# Nanobody substitutions against a bacterial ABC-type dipeptide transporter

The target was a bacterial ABC-type dipeptide transporter, of which the sequence below may represent a single domain. The site was a largely helical surface with adjoining loops, mixing aromatic and charged side chains. All structures and binding outcomes reported here were computed, not measured.

Target sequence: MALLEVKNLTVFYPSSPSPALEGVSFQLKRGEILCIVGESGSGKSTLLRAIAGLLHPDCRIEGEITFKGEKIPPQRGLEKFMGKEVGFIFQEPSAYLDPLFKVGGQIEETCKIHFPDSNCGEKTLNSLRYCGFPNPEEVYEKYPHELSGGQKQRVNIADAVVNNPSLLLADEPTSSLDVSTQKSVLELFLKLKRDGKAVLMVTHDFGVVWEIADRVLVIKDGKKVEEGSVFEIYENPRHPYTRKLVEIFKKLSLF

Starting nanobody (VHH): QVQLVESGGGLVQAGGSLRLSCAASGFTSGPTIMHWYRQAPGKEREWVAAIMGLAGNTHYADSVKGRFTISRDNAKNTVYLQMNSLKPEDTAVYYCNVEIILPGGETENYWGQGTQVTVSA

Folding the sequences together gives this model.
Amino acid sequence: MALLEVKNLTVFYPSSPSPALEGVSFQLKRGEILCIVGESGSGKSTLLRAIAGLLHPDCRIEGEITFKGEKIPPQRGLEKFMGKEVGFIFQEPSAYLDPLFKVGGQIEETCKIHFPDSNCGEKTLNSLRYCGFPNPEEVYEKYPHELSGGQKQRVNIADAVVNNPSLLLADEPTSSLDVSTQKSVLELFLKLKRDGKAVLMVTHDFGVVWEIADRVLVIKDGKKVEEGSVFEIYENPRHPYTRKLVEIFKKLSLF
Amino acid sequence: QVQLVESGGGLVQAGGSLRLSCAASGFTSGPTIMHWYRQAPGKEREWVAAIMGLAGNTHYADSVKGRFTISRDNAKNTVYLQMNSLKPEDTAVYYCNVEIILPGGETENYWGQGTQVTVSA
Repeated sequence: MALLEVKNLTVFYPSSPSPALEGVSFQLKRGEILCIVGESGSGKSTLLRAIAGLLHPDCRIEGEITFKGEKIPPQRGLEKFMGKEVGFIFQEPSAYLDPLFKVGGQIEETCKIHFPDSNCGEKTLNSLRYCGFPNPEEVYEKYPHELSGGQKQRVNIADAVVNNPSLLLADEPTSSLDVSTQKSVLELFLKLKRDGKAVLMVTHDFGVVWEIADRVLVIKDGKKVEEGSVFEIYENPRHPYTRKLVEIFKKLSLF
Repeated sequence: QVQLVESGGGLVQAGGSLRLSCAASGFTSGPTIMHWYRQAPGKEREWVAAIMGLAGNTHYADSVKGRFTISRDNAKNTVYLQMNSLKPEDTAVYYCNVEIILPGGETENYWGQGTQVTVSA
């Protein structure tokens, strides 16, 4: 049974008569990583933001979204689930941590907003430990500037997962990281998958797709052009656009 | 120098099991896919299974799904093929293959020597 089902999702920005997304459909199950790929301007970020409920309110959004068996008005997306059932991981880690506050307090606030009667201090430390910090009490007391870019992104993931969501939406979560740091963040997404979480990830990096994706959805000009397992996409890409993307990855991955 | 060393083949009764191993060495840490192929007498070589990526995603030919399991041990650079519920039609020489992406985007395939699997009725 699908955790997230999207049917004929179509998005219009207010200044444009042509859709930014047109008729996009897919499903996502628990314990599955689906990567949405395409070049800049393909609509992949629009798709993720529409699902998350993060688009400008003047956008017109059509189609059907079903989450955990509940039909959701597409105009609001998954807005009411954010911070609880759904976690969001943003591209730029520094953009979401307030530099004036310790990181532990910021994660704890995410917990307190939604579950004020729970032990949010303990949940925060557990989330940090889950995300690969062996001494979570020390990290709790740090400011964002005291962390590496990779550590900041793991803190952002700890914030996204502190309330034990079933679905993670990730927008280019490793694009600002160097290659060695990227691997540790990707391993964390695989840990989340093994723990039964669903991950919908937008990326332009087929190296990321190669490493962690179960399935791939290729978008060009706001439309789905191909969908398949990572193996099928790499070994037998059917659409000319998909073949071009895979070829470019193969040329660049060894430099 | 890329080297693939296969082992574990042999003679087995129908319904039995075998575990093949392929020890790999001599290639870069770039993107690779490890495959098993097989070739029965008088037939073309056919793909059996693959394992790829950090996730270790596995894929199987329809003829072996549910009976064969590909796995790997990264510490030993070794890939395995667990073959259960063997049938006489599984009789073939089994080959390990590594598919490597080289600088400049070309792909290369390296093959092991093959190991014979014979399944008697």

Residues were numbered sequentially along each chain, not by an antibody scheme. Each variant was compared with the template, meaning the best design up to that point.

## The binding loops around target Trp210

Ala55→Trp, in the binder's CDR2, lowered predicted affinity. The alanine had rested against target Leu190 and Ile212, its backbone hydrogen-bonded to that of target Glu211. The variant could not be placed reliably on the target. A bulky indole probably did not fit where the backbones approached so closely.

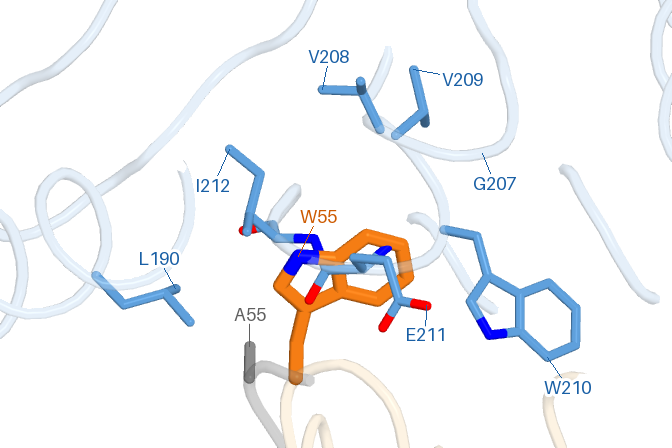
Ala55→Trp laid onto the template's pose near target Leu190, Glu211 and Ile212, with the old side chain gray, the new one orange and target residues blue. The close-ups each come from a single predicted structure, whose polar contacts are dashed; the discussion ignores those that don't recur across predictions.

Met52→Leu, also in CDR2, underperformed the template in silico. Methionine had lain on a hydrophobic patch formed by target Trp210, Val230 and Phe231, whereas leucine yielded no dependable binding geometry. Leucine is also hydrophobic, but its shorter, branched shape may have fitted poorly with the loop as it was then arranged.

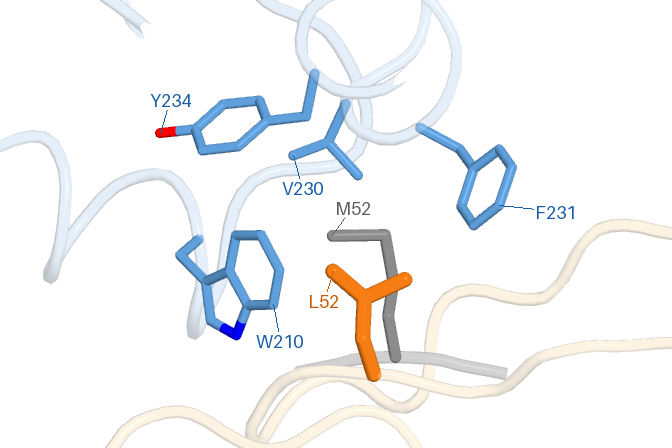
Met52→Leu beside target Trp210, Val230, Phe231 and Tyr234.

In CDR1, Ile33→Lys was inferior by the score. Isoleucine had contacted target Trp210 and Glu235. Although lysine could in principle pair with that glutamate, no convincing complex emerged. Placing a charge beside the tryptophan plausibly cost more than an ion pair could repay.

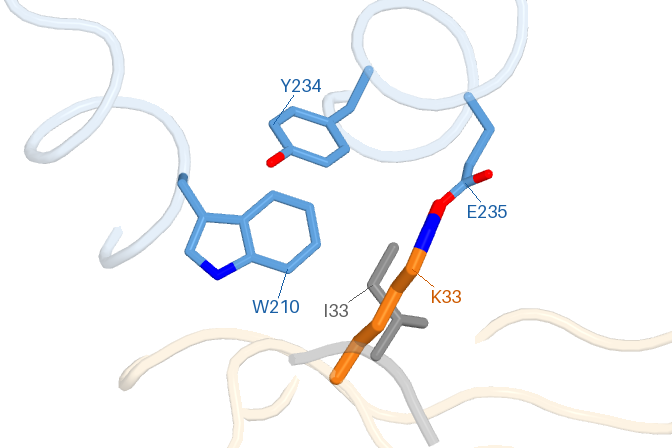
Ile33→Lys with target Trp210, Tyr234 and Glu235.

Met52→Ile was expected to reduce affinity. Methionine's contacts with target Trp210, Val230 and Phe231 gave way to an uncertain binding mode. Together with the leucine result, this suggested that the starting CDR2 accommodated a flexible, unbranched chain more readily than a branched one.

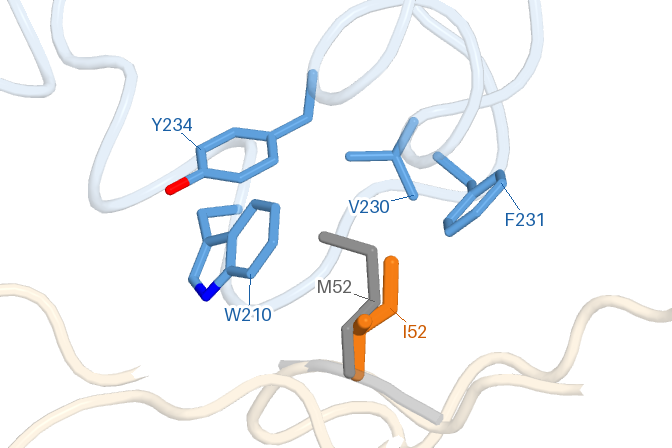
Met52→Ile beside target Trp210, Val230, Phe231 and Tyr234.

With Pro103→Val in CDR3, predicted affinity was lower. Proline had only grazed target Leu254 and Phe255, and the valine variant had no well-defined placement. Such marginal contacts did not explain the loss, although proline's ring may have helped hold the loop in shape. The starting design remained the template.

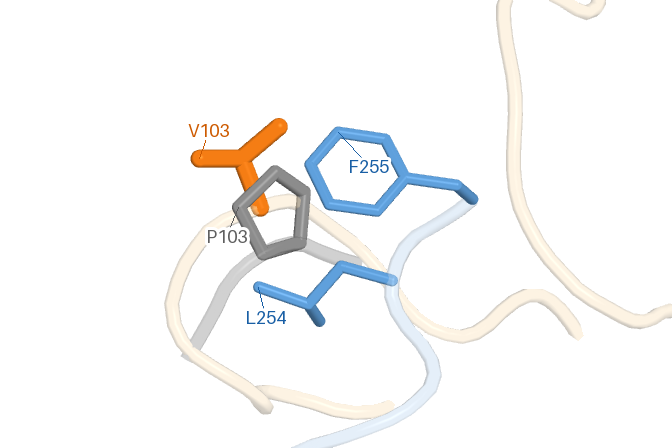
Pro103→Val near target Leu254 and Phe255.

## The CDR2 tip and target Glu211

Leu54→Ser outperformed the template in silico by a wide margin and was carried forward. Leucine had contacted target Leu190 but also the charged Lys183, Glu187 and Glu211. Serine gave up this packing and the backbone-to-backbone bond with Glu211, while hydrogen-bonding to that glutamate's side chain through both its backbone and its hydroxyl. A small polar residue apparently suited these charged surroundings better.

Neighboring contacts shifted too. Binder Ala55 left target Leu190 and Ile212 for Glu187, and its backbone now bonded to the side chain of Glu211 instead of the main chain. Binder Asn57 came to rest against target Leu190.

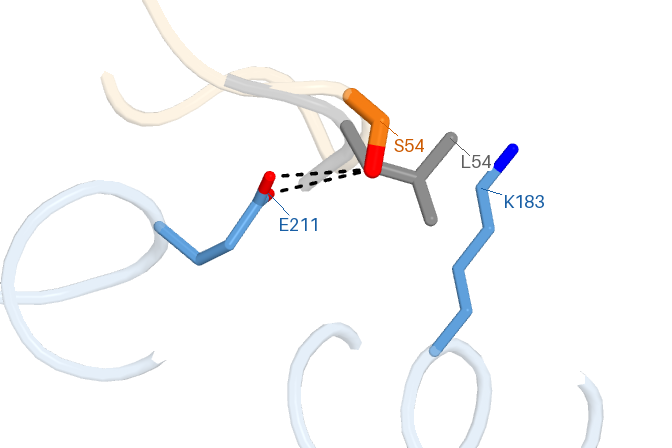
Leu54→Ser with target Lys183 and Glu211, the previous binder laid onto the new pose.

Ala55→Ser gave much lower predicted affinity than the new template. Alanine had leaned on target Glu187 and bonded through its backbone to Glu211; with serine, no trustworthy complex was obtained. Since tryptophan had also been unfavorable, the position seemed to prefer a side chain that was both small and nonpolar.

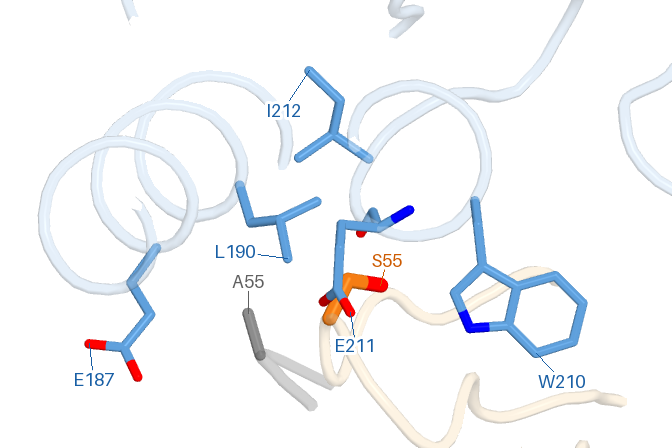
Ala55→Ser laid onto the template's pose near target Glu187, Leu190 and Glu211.

Ser54→Gly was far inferior by the score. It removed the hydroxyl that had bonded to target Glu211, and the binder's position became uncertain. Smallness alone therefore seemed not to account for serine's advantage over leucine. The hydroxyl probably mattered, and glycine may also have loosened the loop.

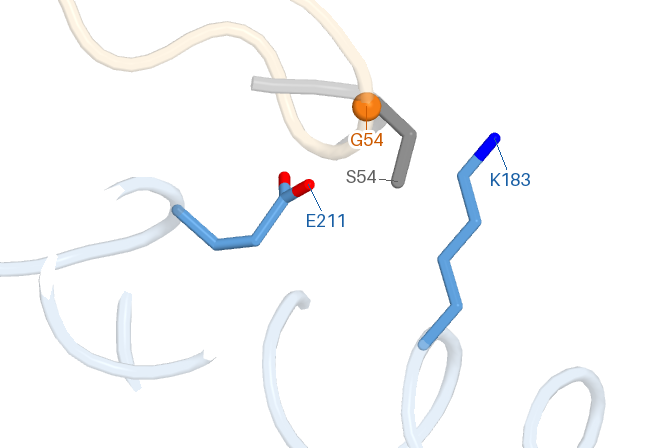
Ser54→Gly with target Lys183 and Glu211.

## In and around the aromatic patch

Met52→Leu, now made in the Ser54 template, was expected to enhance affinity greatly and was retained. Leucine kept methionine's contacts with target Trp210 and Phe231 but not Val230. Elsewhere, binder Pro31 picked up target Phe249, and the backbone of binder Leu102 bonded to target Lys250. Binder Asn57 exchanged its hydrogen bonds to target Lys193 and the Ile212 backbone for bonding to the Trp210 backbone.

The same substitution had underperformed in the starting design, which differed only at position 54. Its value thus depended on that neighbor, perhaps because the resettled CDR2 let leucine sit snugly against the aromatic rings.

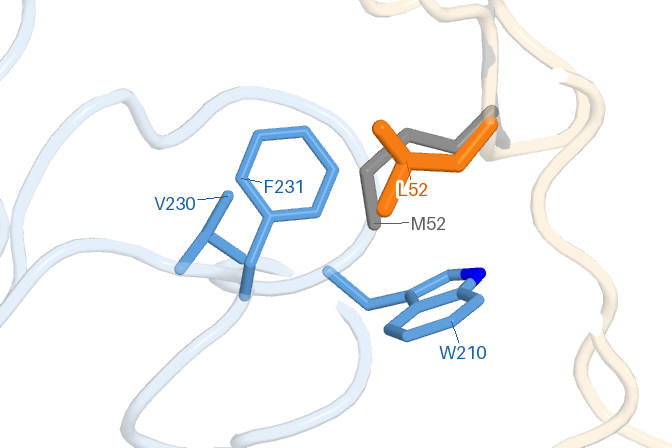
Met52→Leu beside target Trp210, Val230 and Phe231.

The CDR1 substitution Thr32→Val underperformed badly in silico. Both side chains merely brushed target Trp210, so direct contacts offered no explanation. The losses appeared in CDR3: binder Glu99 no longer lay against target Glu235, and the backbones of binder Leu102 and Gly104 lost their hydrogen bonds to target Lys250 and Glu247, respectively. Valine resembles threonine in shape but lacks its hydroxyl, which may have supported the loops from within the nanobody.

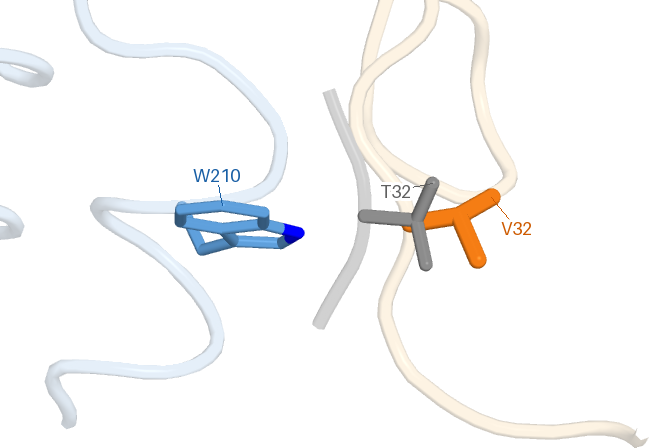
Thr32→Val near target Trp210.

## CDR3 and CDR2 on the flanks of the patch

For Gly105→Asn in CDR3, predicted affinity was higher, and this variant became the template. Glycine had made only glancing contact with target Glu235, Glu247 and Lys250. Asparagine reached a target loop, hydrogen-bonding to Asn236 and resting against Pro237. The gain probably came from placing a neutral amide within reach of a polar partner.

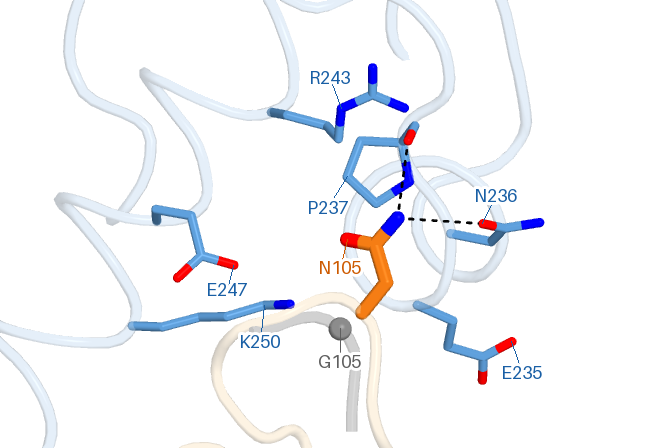
Gly105→Asn among target Glu235, Asn236, Pro237, Arg243, Glu247 and Lys250.

In CDR2, Asn57→Ser was expected to reduce affinity sharply. Asparagine had hydrogen-bonded to the backbone of target Trp210 and Ala213 while lying against Glu211 and Ile212. The serine variant had no reliable binding mode. Its shorter side chain was probably unable to span the backbone groups that the amide had bridged.

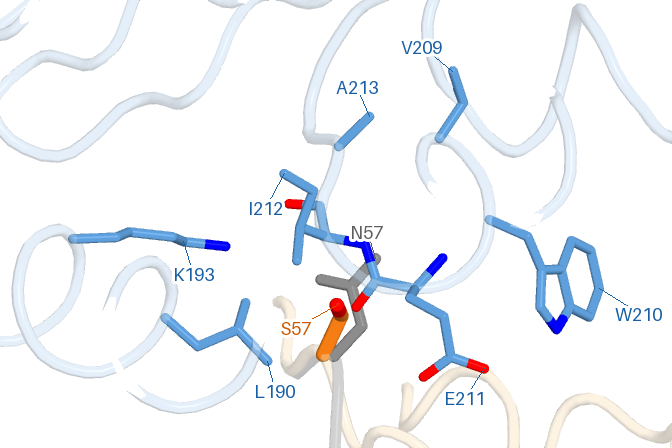
Asn57→Ser laid onto the template's pose near target Trp210, Glu211, Ile212 and Ala213.

Gly53→Met, in the same loop, proved far inferior by the score. Glycine had scarcely touched target Trp210 and Glu211, and methionine left the complex poorly defined. There may have been no room for a long side chain, or the turn may have required backbone angles that glycine adopts most easily.

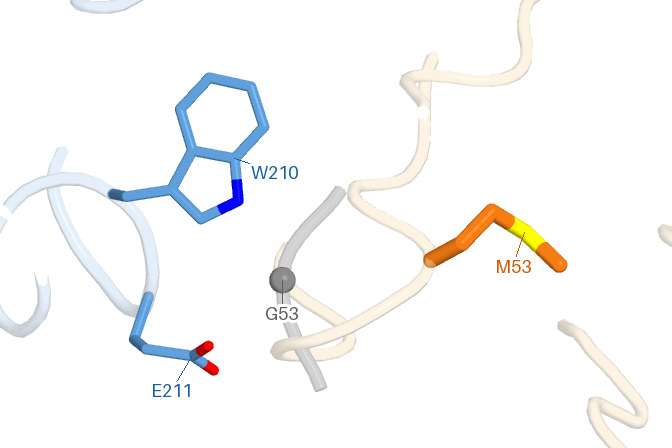
Gly53→Met laid onto the template's pose beside target Trp210 and Glu211.

Ile101→Arg, in CDR3, lowered predicted affinity substantially. Isoleucine had packed against target Trp210 and Lys250. Arginine instead lay along target Glu235 and formed a salt bridge with it, while binder Asn105 lost its hydrogen bond to target Asn236. The new ion pair apparently could not make up for the lost packing and the disturbance farther along the loop.

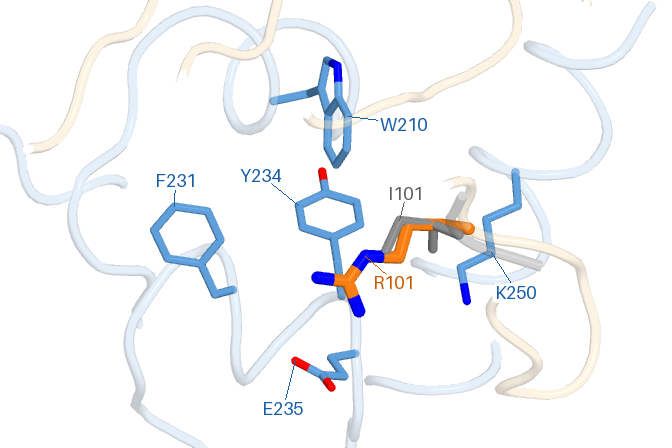
Ile101→Arg with target Trp210, Phe231, Tyr234, Glu235 and Lys250.

## The interface as a whole

The best design carried Met52→Leu + Leu54→Ser + Gly105→Asn. Its predicted affinity was far higher than that of the starting nanobody, and its interface was modelled with confidence.

Final nanobody: QVQLVESGGGLVQAGGSLRLSCAASGFTSGPTIMHWYRQAPGKEREWVAAILGSAGNTHYADSVKGRFTISRDNAKNTVYLQMNSLKPEDTAVYYCNVEIILPGNETENYWGQGTQVTVSA

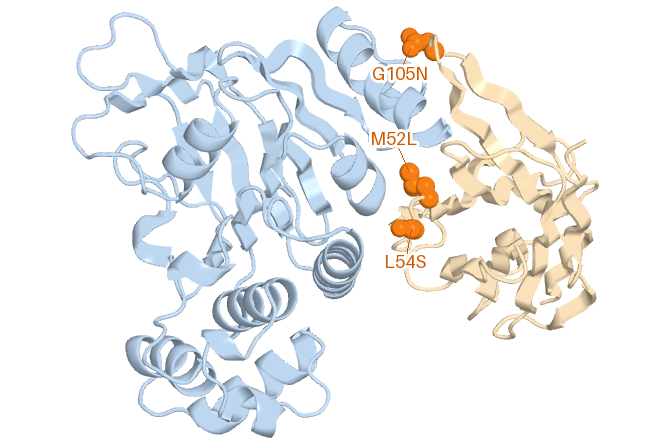
The whole final complex, with the target pale blue, the binder pale orange and the side chains from Met52→Leu + Leu54→Ser + Gly105→Asn as orange spheres.

The predictions favored a hydrophobic center over target Trp210 and Phe231, supplied by binder Pro31, Ile33, Ala50, Leu52 and Ile101. Leucine was preferred at position 52 only once Ser54 was present. Around that center, they favored neutral polar side chains of suitable reach: binder Ser54 for target Glu211, binder Asn57 for the target backbone at Trp210 and Ala213, and binder Asn105 for target Asn236. The CDR3 backbone added hydrogen bonds to target Glu247 and Lys250.

The predictions also favored keeping binder Ala55 small and nonpolar, and preserving Thr32, Gly53 and Pro103, which may shape the loops despite little direct contact when tested. The changes to avoid in the binder were positive charge in place of isoleucine at positions 33 and 101, added bulk at 53 and 55, removal of the hydroxyl at 54, and a shorter side chain at 57.